A minibinder for a SigE family sigma factor

The target is a SigE family RNA polymerase sigma factor from Ilumatobacter sp., or possibly one domain of it: MIVHAAELPQGDPVRSLRLVADNTRAGSARSGIVALYEAEFRGVARLAYLLCGDTQQADDLAHDAFVRLYEHWDRVQEPERRLAYLRSIVVNLAHSAHRRKATARRHSHAPMLAVGGAAASAEDEALQRTSRPDVMAALATLPDRQRTAVVLRHWLRMTEGEIAEAMGCSVGSVRTHVARGHQTLAQRLGGIR

The starting design is a minibinder of 63 residues: MDREGRRLLRELRRAFRRGDYPRARRFYFEILVELPPDSPYVREAKEVLAALNYREYRRRFAA

Backbone model:
Amino acid sequence: MIVHAAELPQGDPVRSLRLVADNTRAGSARSGIVALYEAEFRGVARLAYLLCGDTQQADDLAHDAFVRLYEHWDRVQEPERRLAYLRSIVVNLAHSAHRRKATARRHSHAPMLAVGGAAASAEDEALQRTSRPDVMAALATLPDRQRTAVVLRHWLRMTEGEIAEAMGCSVGSVRTHVARGHQTLAQRLGGIR
Amino acid sequence: MDREGRRLLRELRRAFRRGDYPRARRFYFEILVELPPDSPYVREAKEVLAALNYREYRRRFAA
């Protein structure tokens, strides 16, 4: 359905209102992205970590994803669509970063330790409890699309349709990637007891 | 722009020195949103965040 913009009134007051709305929207976009960052950063960083296996790189990817969302803030108005778009950005960035992968492999073998003493923040604890080192090592052996599909399915509990949107592929491809990734993980983890 | 960038960087460094890493990350993100990518303040903020991440990784993984 195409809206016929040529039939809209076009006068100086309309142009002035759009310029004011653009400035107001820019201010609202700034406060909106900052609020979303505060609410979602750790979850997005967790996703990035599961995909790339490197906590420092995951932090960088998550920040880049929020900046890219901000650049497109006005094109994606619905909150649910913003989160979906953010996830697709993280997936794409993680795939690019994994192709440059020397640092990620080193960190994927590091244990996720609960450090004694003062309790970590809830966000830090969630990141530390997300995956054991043996699970992270197994995830690192999967091809990018299989790793992504398994992570989105089992850790983020996304539907196949949501995964397909985030990965830019068909639901049938998602099913195949999940099935193959899951089979490899089961083999590598020695039939979890 | 320069004045806001300098203020945000100062606040980022202050939060980092105090070990308030959530607050430091917020100032870092505000720098990324407010300033052009080629700004020297963005470059300096990335150096601070790299140091922050190194300390957090050591804290989490040190036995």

The site on the target is almost entirely helical. It offers nonpolar and aromatic surface through I33, V34, Y37, F41, Y49, H63, F66, V67 and Y70, and polar or charged groups through R30, E38, T55, Q56, D59, R129 and the loop residue S131. All structures here are modeled, and every effect on binding is a prediction drawn from them. Each trial alters the parent sequence, meaning the best design up to that point, and is judged against it.

The first trial makes the replacements L49Q/A50R in helix 3 of the binder. The starting design has no reliable placement on the target, so neither old residue can be assigned a contact. The predicted verdict is an improved binder, and it becomes the parent sequence. Q49 hydrogen bonds to target D59, and R50 rests against target Q56. Longer or more polar side chains plausibly suit this polar patch, although the trial does not separate the two replacements.

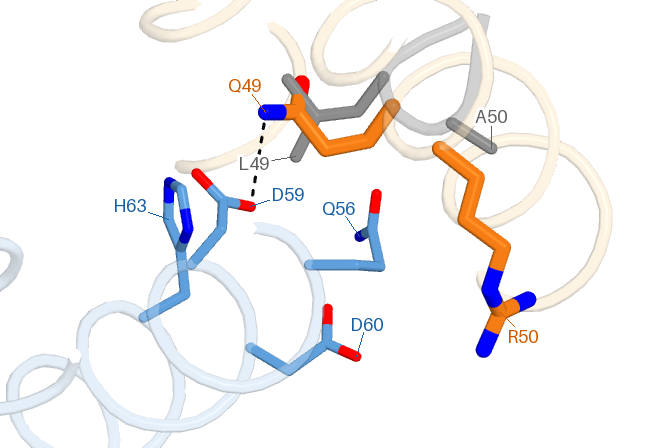
L49Q/A50R near target Q56, D59, D60 and H63, with old side chains in gray, new ones in orange and target residues in blue. These views use one predicted model apiece and draw its polar contacts as dashes; the text goes by what most predictions agree on, which may be fewer bonds.

A62F enlarges a loop residue near the binder's C terminus that has no lasting contact with the target. Predicted affinity stands about level with that of the parent sequence, which is retained. The binder shifts and the new ring lies against target A45 and T55, so added contact alone does not appear to ensure a gain.

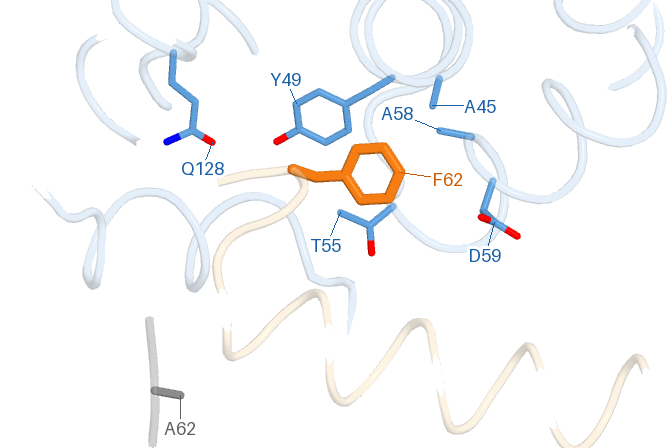
A62F near target A45, Y49 and T55, with the old binder superimposed on the new pose.

Q49A removes the helix 3 amide that hydrogen bonds to target D59. The computed call is that binding is essentially flat, and Q49 stays. The pose moves, and alanine makes no persistent contact. The hydrogen bond therefore seems dispensable, and the earlier gain may owe more to introducing R50 or removing leucine.

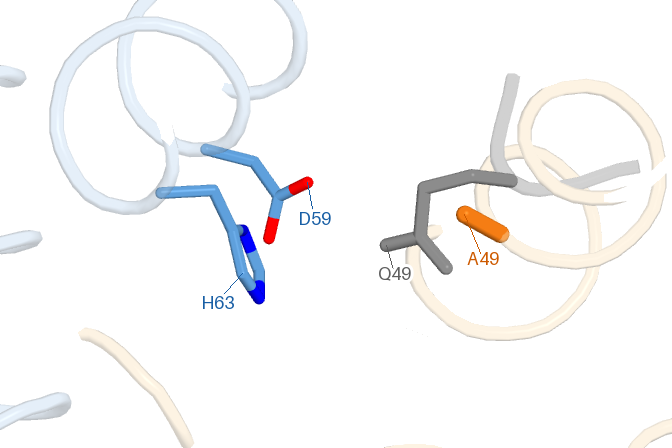
Q49A beside target D59 and H63.

P22Q/R26N alters binder helix 2, where P22 has no regular partner and R26 lies against target V34 while forming a salt bridge with E38. With these replacements, modeled affinity holds roughly steady, and neither is kept. Q22 stays free, while N26 hydrogen bonds to E38. In the shifted pose, binder Y57 meets target D59 and binder R60 meets target R42, but binder F29 leaves target H63. These gains and losses may offset one another.

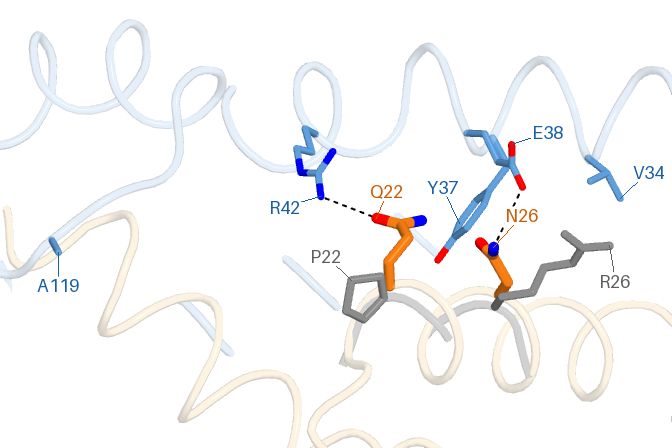
P22Q/R26N with target V34, Y37, E38 and R42.

V33G removes a helix 2 side chain that sits against target R30 and Y70. The predicted verdict is a severely impaired binder, and valine is retained. The variant has no dependable bound arrangement. Glycine probably costs both nonpolar contact and helix stability, since its flexible backbone disfavors a helix.

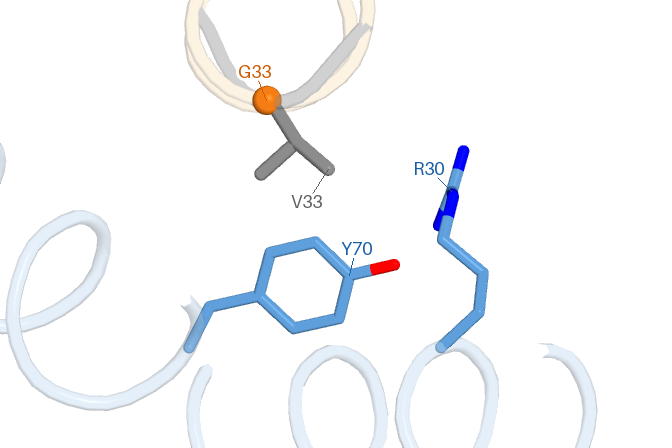
V33G near target R30 and Y70, with the variant superimposed on the earlier pose.

N53D turns an amide into a carboxylate in binder helix 3. The asparagine hydrogen bonds to the backbone of target T55 and to Q56, against which it also rests. Expected affinity falls below that of the parent sequence, so the replacement is dropped. The binder can no longer be placed with confidence. The aspartate side chain cannot donate hydrogen bonds and would bring negative charge near target D59, either of which could explain the loss.

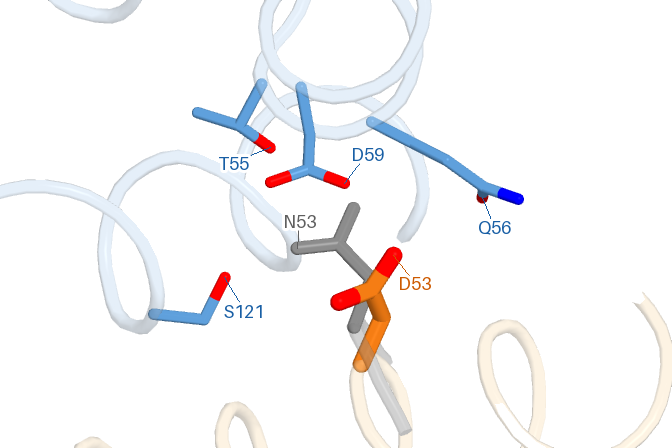
N53D beside target T55, Q56 and D59.

R26Y/E56Q replaces the binder arginine that engages target V34 and E38, along with a helix 3 glutamate that has no stable contact. The computed call is that binding is sharply down, and the parent sequence stands. No convincing pose emerges. A bulky tyrosine may fit poorly where arginine and asparagine can each bond to E38, but E56Q could also contribute.

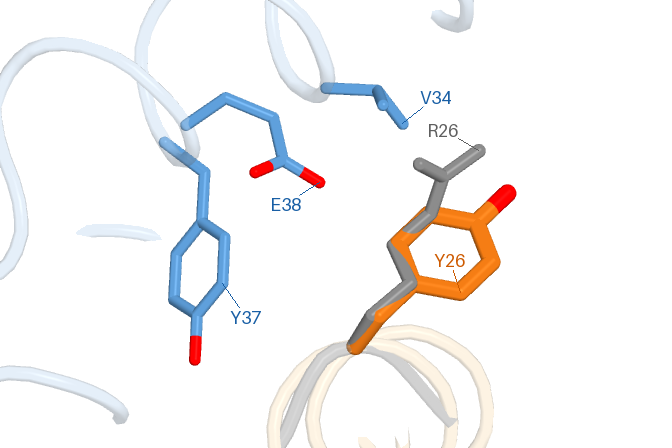
R26Y near target V34, Y37 and E38, with the variant superimposed on the earlier pose.

F29H/L32F changes neighboring turns of binder helix 2. F29 nestles among target I33, Y37, H63 and F66, and L32 lies against target H63 and V67. With this pair introduced, predicted affinity drops steeply, and the variant is set aside. Its placement becomes uncertain. Histidine may be too polar for the aromatic cluster and phenylalanine too large for the leucine's space, though their effects cannot be told apart.

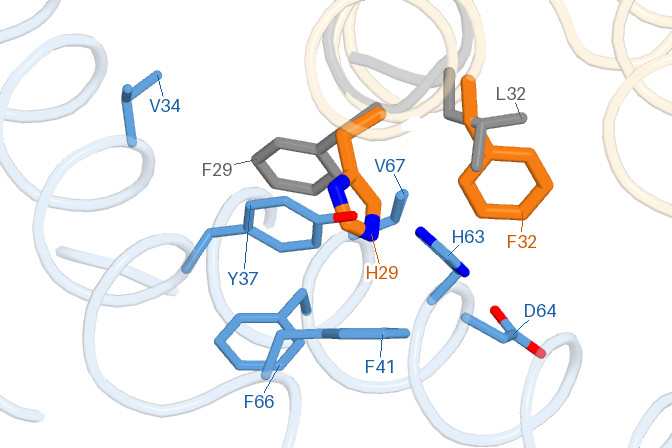
F29H/L32F near target Y37, H63, F66 and V67, with the variant superimposed on the earlier pose.

V33I/R58P/R59E lengthens the binder valine that touches target R30 and Y70, and replaces two loop arginines that have no consistent contacts. The predicted verdict is a much improved binder, and all three replacements enter the parent sequence. The pose shifts, binder I33 rests on Y70, and binder R50 no longer lies against target Q56. Isoleucine may cover the tyrosine ring better, while the loop changes may stiffen the tail or reduce unfavorable positive charge. The contacts do not show which matters.

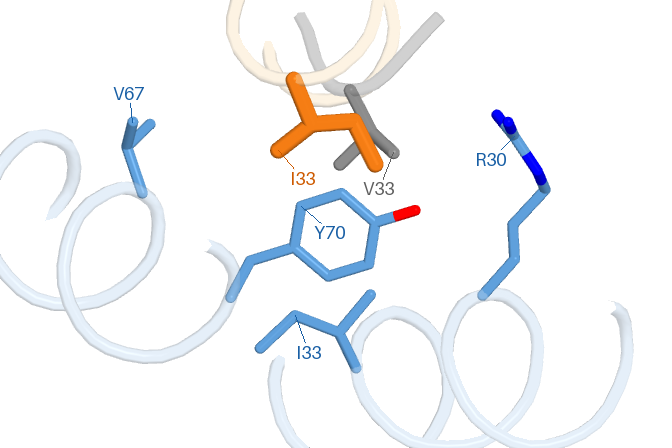
V33I with target R30, I33, V67 and Y70.

L12Q makes a polar replacement in binder helix 1, at a leucine with no sustained target contact. Modeled affinity stands far above that of the parent sequence, and Q12 is carried forward. The glutamine has no such contact either, but the binder repositions. R50 regains its contact with target Q56 and adds a backbone hydrogen bond to it, while binder Q49 settles against target D59 and gives up a hydrogen bond to Q56. The effect is presumably indirect, perhaps arising from how the binder's helices sit together.

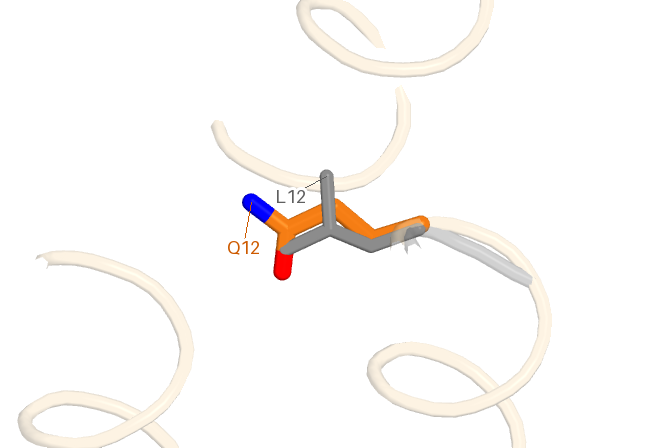
L12Q with the old binder superimposed on the new pose and no target residue near enough to draw.

L35Q/F61D replaces two nonpolar loop residues of the binder, of which only F61 has a regular partner, target T55. The computed call is that binding is about flat, leaving the parent sequence unchanged. The pose moves and neither new residue holds a contact, which suggests that the F61 ring contributes little.

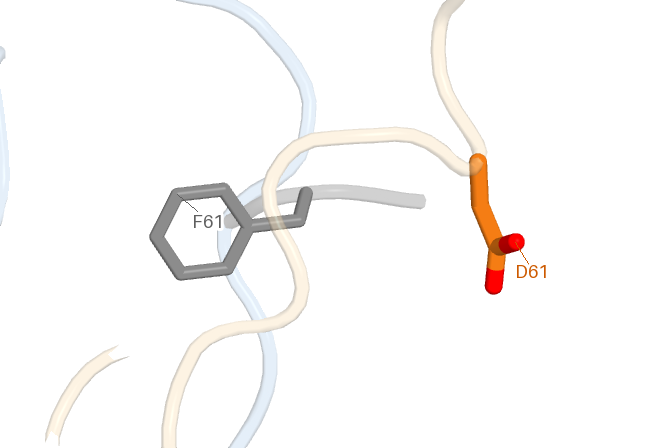
F61D with the old binder superimposed on the new pose and no target residue within drawing range.

P22F puts an aromatic ring in binder helix 2, where proline does not steadily engage the target. With it introduced, predicted affinity falls, and proline is kept. F22 only grazes target R42. As the binder shifts, Q49 loses its packing against target D59 and R50 its backbone hydrogen bond to target Q56. The marginal new contact apparently fails to repay the disturbance along helix 3.

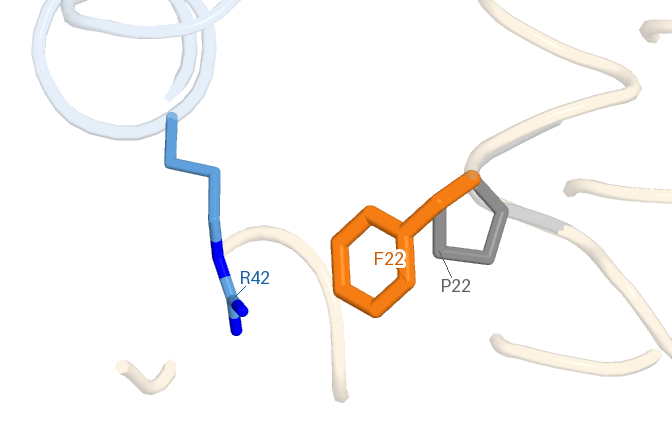
P22F near target R42, with the old binder superimposed on the new pose.

R25L/Q49H/Y57W spans three parts of the binder. R25 in helix 2 lies against target Y37 and F41 and makes a backbone hydrogen bond to Y37. Q49 in helix 3 bonds to and rests on target D59, and Y57 in the terminal loop touches target T55. The predicted verdict is a badly impaired binder, which is discarded. No reliable complex is obtained. The earlier tolerance of Q49A casts some suspicion on R25L or Y57W, although histidine could cause crowding that alanine does not.

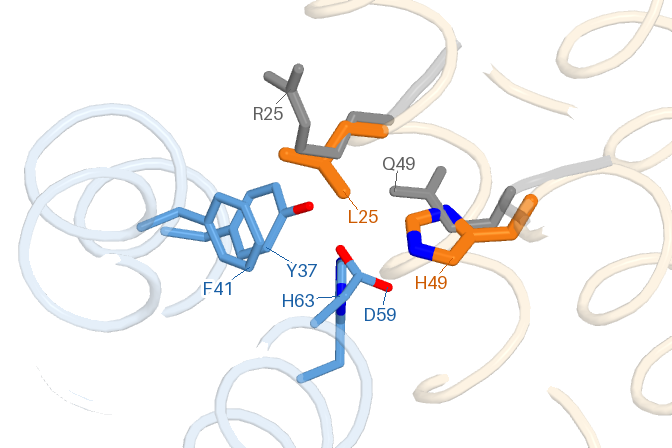
R25L/Q49H near target Y37, F41, D59 and H63, with the variant superimposed on the earlier pose.

F29G/L32F removes the binder ring held among target I33, Y37, H63 and F66, and again enlarges the leucine beside target H63 and V67. Expected affinity stands far below that of the parent sequence, which is retained. The variant finds no well-defined position. Glycine would probably leave a cavity and weaken the helix. Both F29 variants also carry L32F, however, so that replacement could account for either result.

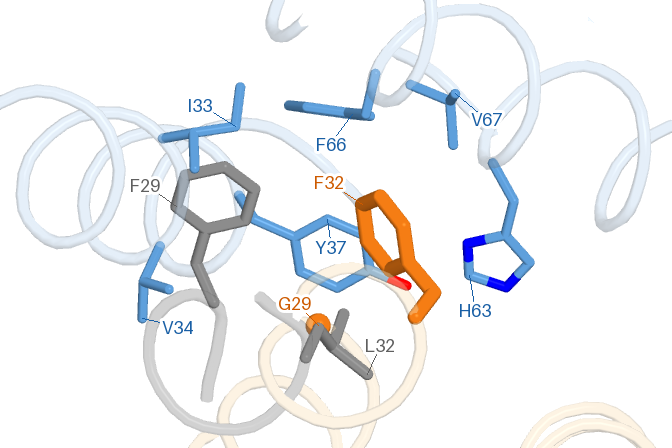
F29G/L32F with target I33, Y37, H63, F66 and V67.

I33Y/N53R/E59H replaces the binder isoleucine on target Y70, the asparagine that bonds to target Q56 and lies against Q56 and D59, and a loop glutamate without a steady partner. The computed call is that binding is far down, and none of these is kept. The bound pose is unresolved. Tyrosine and arginine may both be too bulky for their positions, though neither is tested alone.

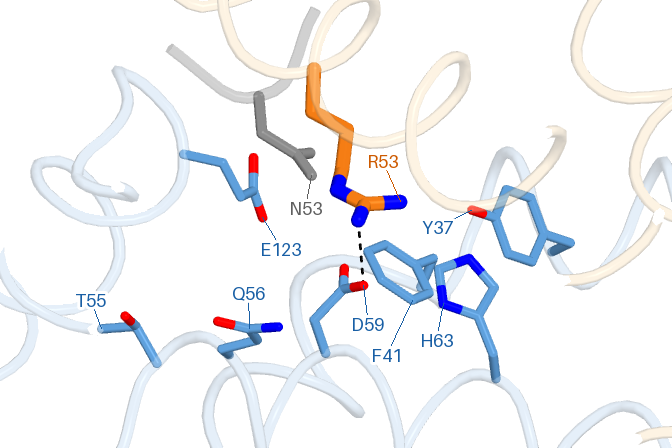
N53R with target T55, Q56, D59 and H63.

The best design overall carries L12Q/V33I/L49Q/A50R/R58P/R59E. It has a confidently modeled interface and is predicted to bind far better than the starting design. Its sequence is: MDREGRRLLREQRRAFRRGDYPRARRFYFEILIELPPDSPYVREAKEVQRALNYREYPERFAA

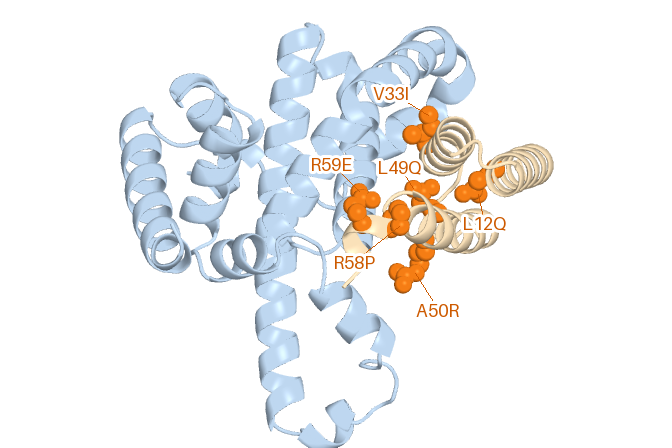
The final complex, with the target in pale blue, the binder in pale orange and side chains that differ from the start as orange spheres.

Against this target, the predictions favor a nonpolar center on binder helix 2: phenylalanine at 29 among target I33, Y37, H63 and F66, leucine at 32 against H63 and V67, and a branched aliphatic residue at 33 on Y70. Binder Y28 adds contact with H63. Long charged side chains surround this center, with R25 across target Y37 and F41, R26 paired with target E38, and E30 and E34 paired with target R30. A neutral hydrogen bond donor may also serve at 26, while positions 28, 30 and 34 are untested.

On helix 3, the predictions favor polar residues facing target Q56 and D59, especially the neutral amide of N53, accompanied by R50 and a more replaceable Q49. Glutamine is favored at 12, away from the interface. In the tail, which carries P58 and E59, binder Y57, R60 and F61 cover target T55, but aromatic rings at 61 and 62 show little predicted benefit. The predictions disfavor glycine at binder position 33, aspartate at 53 and phenylalanine at 22. On the weaker evidence of combined replacements, they also argue against losing R25 or F29 and against bulkier residues at 26, 32, 33 and 53.